The target was an ABM domain-containing protein.

Target sequence: MPTPQPTPPTKTQPAPPPEASSGSSVFRVLLRMQIHSGMEQEFEQTWFQVGQAVTDHPANLGQWLARSQEEEGVYYIVSDWADEQRFREFEHSQGHLAHRTRLHPFRSGGTMTTMQVVYAMTGTGTDPR

Starting minibinder sequence: SRKEKLEKALEKLIKKYVKQGYEEDEIMDKIYEVMTEKYGLTISEVADLLIEFMGEGKIEELQ

All structures and outcomes were computed, so they describe predicted interface quality and rest on no experiment.

## Candidate 1

Ser44→Gln, in the binder's third helix, left the score about level, and the starting design remained the running best. Serine had only grazed target Arg102, and glutamine found no lasting contact.

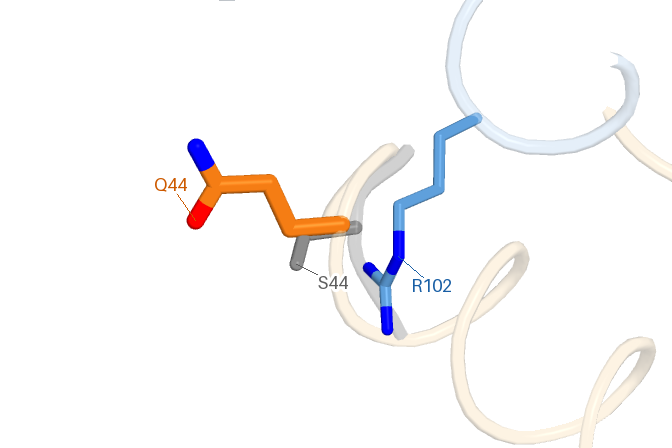
Ser44→Gln is shown with the old side chain in gray, the new one in orange and target Arg102 in blue. Here and below, any dashes link polar atoms that lie close in one sampled model; some don't hold up in repeat predictions, and the text doesn't count them.

## Candidate 2

Tyr32→Ser, in the second helix, was inferior by the score and was dropped. Tyrosine had lain against target His104 and Pro105 and hydrogen-bonded to the Thr101 backbone. The serine variant could not be placed reliably, perhaps because so small a side chain left that surface uncovered.

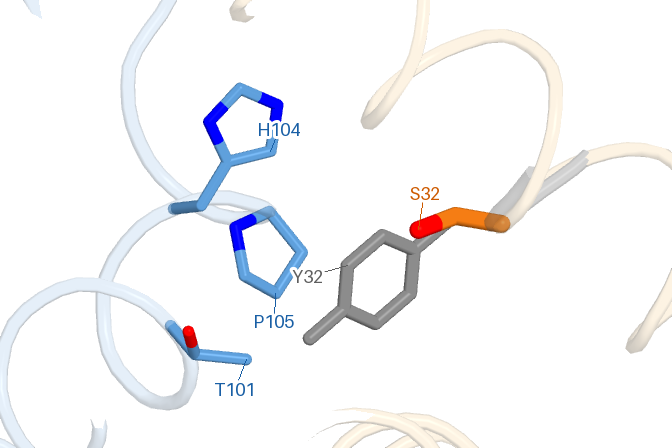
Tyr32→Ser is overlaid on the earlier design's pose, with target Thr101, His104 and Pro105.

## Candidate 3

Tyr32→Phe proved superior by the score and became the running best. The ring still rested on target His104 and Pro105, while the hydrogen bond to Thr101 disappeared with the hydroxyl. Nearby, binder Asp29 gained a backbone hydrogen bond to target His104. The ring therefore seemed to be the useful part of tyrosine.

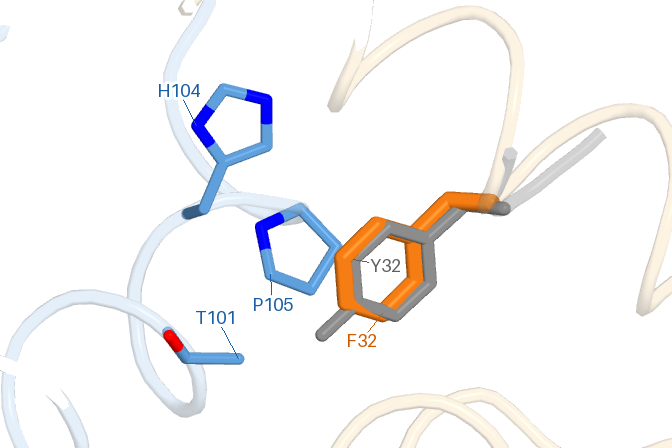
Tyr32→Phe appears with target Thr101, His104 and Pro105.

## Candidate 4

Ala47→Val and Asp48→Ser, both in the third helix, gave an inferior score and were discarded. Valine reached target Pro105 as well as Arg102, but serine gave up the salt bridge to Arg102. Elsewhere, contacts formed with target Gln94, Leu97 and Ala98, while some with His104 lapsed. The lost charge pair was a plausible cause, though neither mutation was tested alone.

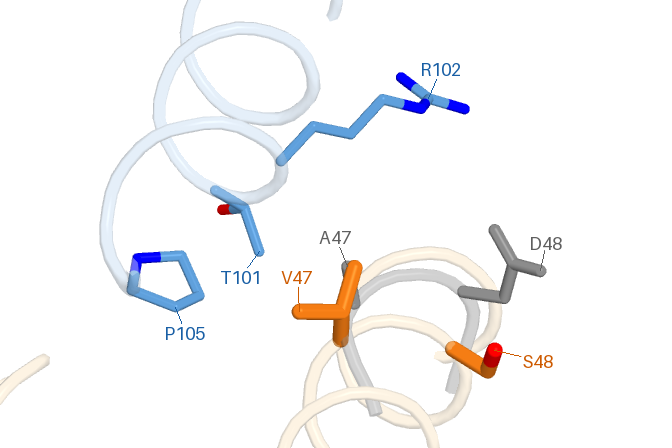
Ala47→Val and Asp48→Ser are drawn with target Thr101, Arg102 and Pro105.

## Candidate 5

Ala9→Leu, Ile43→Lys, Gly55→Ile and Glu56→Phe were together superior by the score, and all four were carried forward. In the third helix, Ile43 had touched only target Pro105. Lysine also lay along Met39 and Phe106 and formed a salt bridge with Glu42, an arrangement suited to its hydrocarbon stem and charged tip.

In the fourth helix, Phe56 settled against target Leu97 and Arg100 where glutamate had made no steady contact, although binder Met54 lost its hold on Leu97. Binder Ile55 only brushed the target, and Leu9 did not engage it. Positions 43 and 56 were the likeliest contributors, but their effects could not be separated.

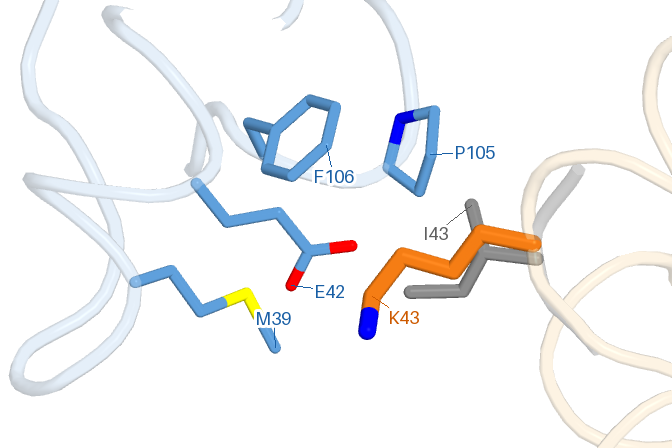
Ile43→Lys is shown with target Met39, Glu42, Pro105 and Phe106.

## Candidate 6

With Glu24→Gly and Phe32→Met, the design was far inferior by the score and was set aside. No dependable complex was predicted. Glycine removed the carboxylate that had paired with target Arg100 and may have loosened the second helix, while methionine replaced the flat ring on His104 and Pro105 with a flexible chain. Either could have been responsible.

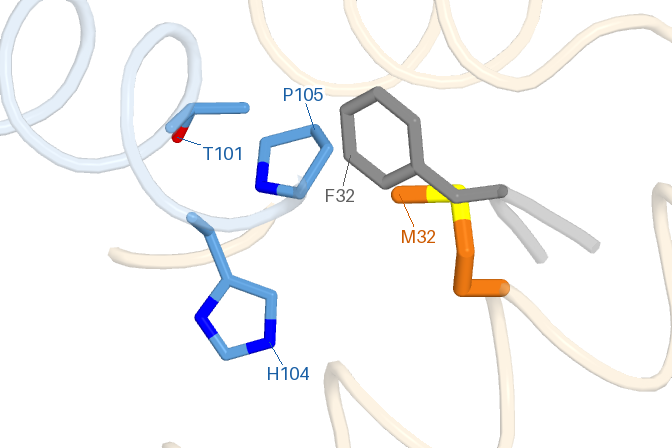
Phe32→Met appears with target Thr101, His104 and Pro105.

## Candidate 7

Lys43→Ser with Ile51→Gln scored as far inferior, leaving the running best unchanged. Of lysine's target partners, serine kept only Pro105. Further along the third helix, Ile51 had covered target Ala98, Thr101 and Arg102; glutamine exchanged Arg102 for Leu97 and hydrogen-bonded to Thr101. That bond apparently did not make up for what the pair gave away.

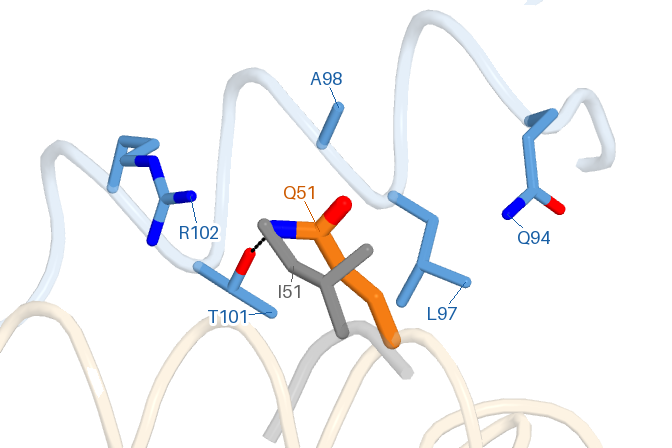
Ile51→Gln is drawn with target Gln94, Leu97, Ala98, Thr101 and Arg102.

## Candidate 8

The combination of Asp25→Glu, Met28→Ile, Phe32→Tyr and Lys43→Pro was far inferior by the score and was not kept. In the second helix, Asp25 had paired with target Arg100 and Arg107, and Met28 had rested on Thr101 and His104. With the ring at 32 and the lysine also altered, and the new placement uncertain, no single cause emerged.

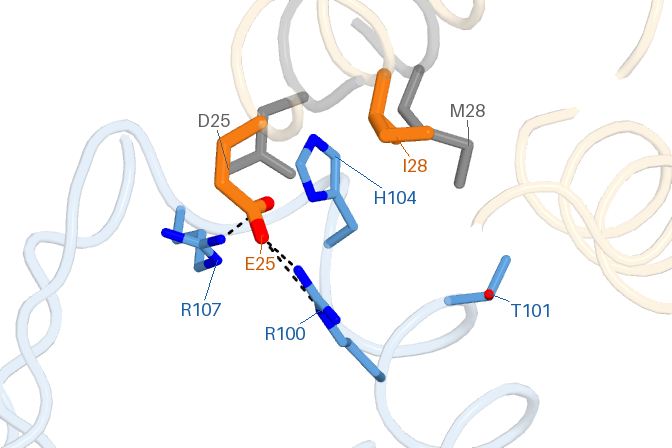
Asp25→Glu and Met28→Ile are shown with target Arg100, Thr101, His104 and Arg107.

## Candidate 9

Phe32→Tyr, Lys43→Pro, Asp48→Glu and Ile59→Phe produced a far inferior score, and the running best stood. The binder's position was unresolved. Tyrosine had already compared unfavorably with phenylalanine, and proline could not reproduce lysine's salt bridge to target Glu42. The effects of lengthening the acid facing target Arg102, or of enlarging the unengaged binder Ile59, remained unknown.

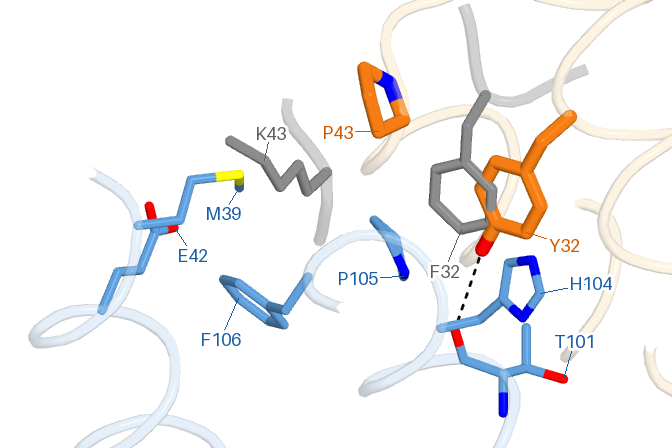
Phe32→Tyr and Lys43→Pro appear with target Met39, Glu42, Thr101, His104, Pro105 and Phe106.

## Candidate 10

Leu50→His, in the third helix, was far inferior by the score and was rejected. Leucine had leaned on target Thr101, whereas the histidine variant could not be positioned with confidence. A rigid, polar ring was probably a poor substitute for an aliphatic side chain there.

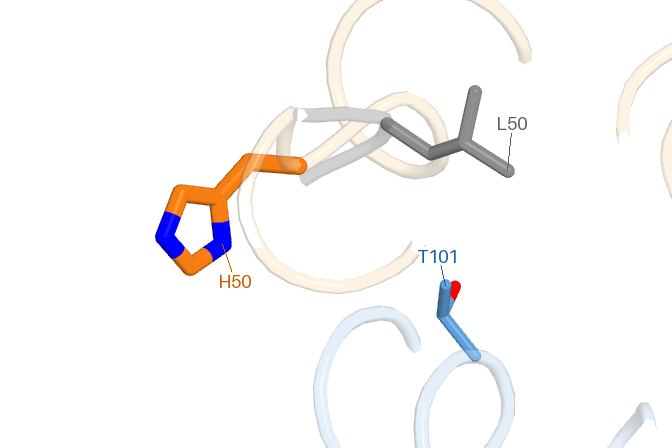
Leu50→His is drawn with target Thr101.

## Candidate 11

Phe32→Gln made the design far inferior by the score, so phenylalanine stayed. The prediction offered no trustworthy arrangement to compare with the earlier packing on target His104 and Pro105. Taken with serine and tyrosine, this suggested that those two target rings favored a flat, nonpolar partner.

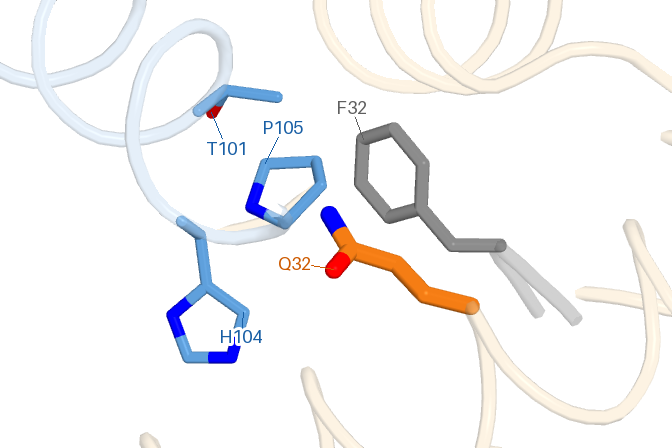
Phe32→Gln is shown with target Thr101, His104 and Pro105.

## Candidate 12

Asp29→Thr and Thr36→Ile, both in the second helix, yielded a superior score and a new running best. Threonine preserved aspartate's hydrogen bonding to target His104, position 36 had no stable target contact before or after, and binder Asp25 ceased to lie against His104. The contacts did not explain the gain.

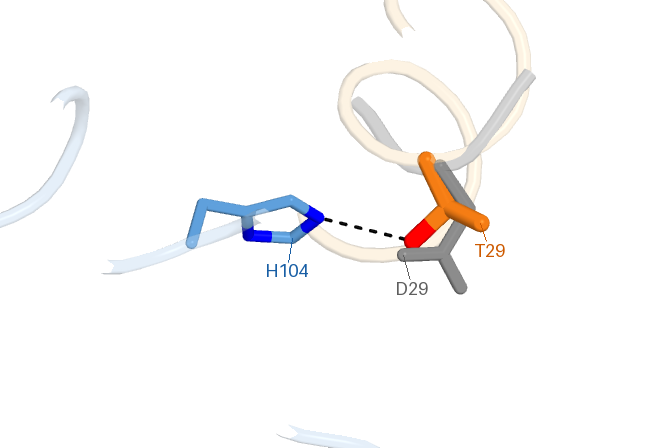
Asp29→Thr appears with target His104.

## Candidate 13

Made alone, Ile51→Gln was far inferior by the score and was not retained. Glutamine again traded target Arg102 for Leu97 and hydrogen-bonded to Thr101, and binder Ser44 gained a hydrogen bond to Arg102. However, binder Lys43 lost target Glu42 and Phe106, and binder Leu50 lost Thr101. Isoleucine's nonpolar bulk seemed to help seat the whole third helix.

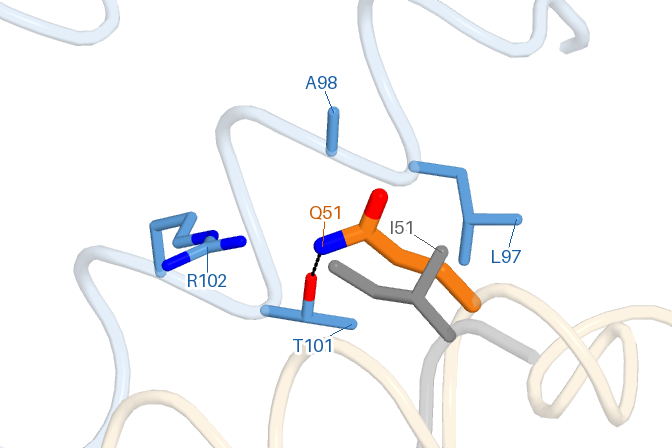
Ile51→Gln is shown with target Leu97, Ala98, Thr101 and Arg102.

## Candidate 14

Met28→Val, Lys43→Pro, Ser44→Phe and Asp48→Glu jointly scored as far inferior, and none was adopted. The shorter valine kept target His104 but lost Thr101, as did binder Leu50, and proline touched only target Pro105. Phenylalanine found no steady partner, while glutamate maintained the salt bridge to target Arg102. The losses at positions 28 and 43 offered the readiest explanation, though neither was isolated.

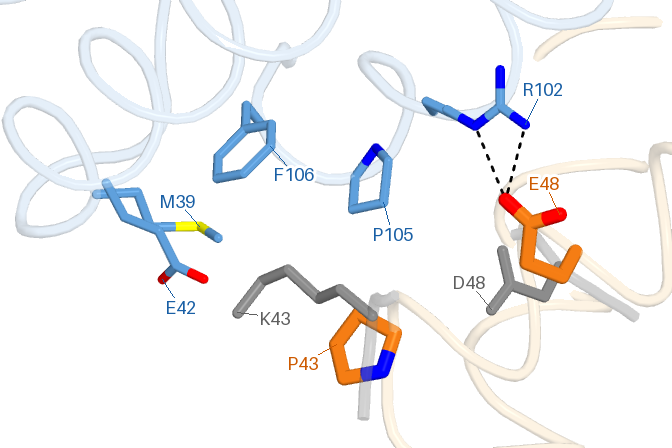
Lys43→Pro and Asp48→Glu are drawn with target Met39, Glu42, Arg102, Pro105 and Phe106.

## Candidate 15

A design carrying Asp25→Leu, Met28→Ser, Ala47→Ser and Phe56→Trp was far inferior by the score and went no further. It removed the acid paired with target Arg107, made two side chains on Thr101 polar, and enlarged the ring against Leu97 and Arg100. Without a reliable model of the complex, these effects could not be ranked.

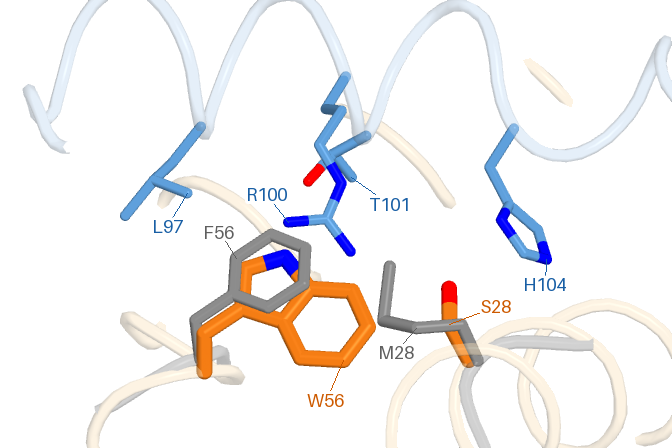
Phe56→Trp and Met28→Ser are overlaid on the earlier design's pose, with target Leu97, Arg100, Thr101 and His104.

## Candidate 16

Lys43→Phe gave a score far inferior to that of the running best, which kept its lysine. The ring retained contact with target Met39 and Pro105 but lost Phe106 and the Glu42 salt bridge, and binder Ala47 slipped off target Thr101. The site appeared to need lysine's reach and charge more than hydrophobic bulk.

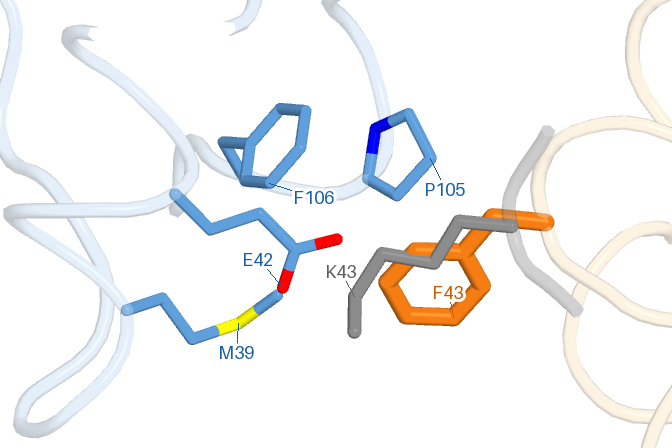
Lys43→Phe appears with target Met39, Glu42, Pro105 and Phe106.

## What the predictions favored

Candidate 12 was the best overall, far superior to the starting design by the score and with a confidently predicted interface. It carried Ala9→Leu, Asp29→Thr, Tyr32→Phe, Thr36→Ile, Ile43→Lys, Gly55→Ile and Glu56→Phe.

Final sequence: SRKEKLEKLLEKLIKKYVKQGYEEDEIMTKIFEVMIEKYGLTKSEVADLLIEFMIFGKIEELQ

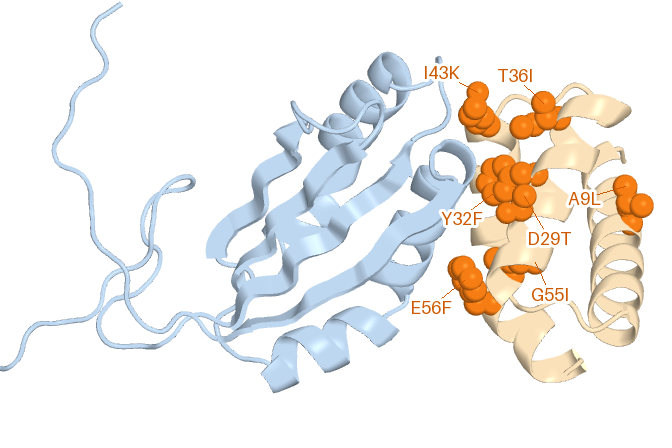
The final complex is shown with the target in pale blue, the binder in pale orange and the side chains that differ from the start as orange spheres.

The predictions favored a binder that laid nonpolar side chains along the target helix from Leu97 to Phe106. Single mutations gave the clearest evidence: phenylalanine at binder position 32 against target His104 and Pro105, leucine at 50 on Thr101, and isoleucine at 51 across Ala98, Thr101 and Arg102. Lysine was preferred at 43, where it combined packing with a salt bridge to target Glu42.

Other positions were changed only in combination, so their requirements were less certain. Binder Met28, Ala47 and Phe56 extended the nonpolar surface, and Thr29 hydrogen-bonded to target His104. Around them, the binder's acids Glu24, Asp25 and Asp48 met target Arg100, Arg107 and Arg102, respectively.

The predictions disfavored polar replacements at 32, 50 and 51, even one that added a hydrogen bond, and an aromatic ring at 43. Every candidate that removed one of the salt-bridging charges was also inferior by the score.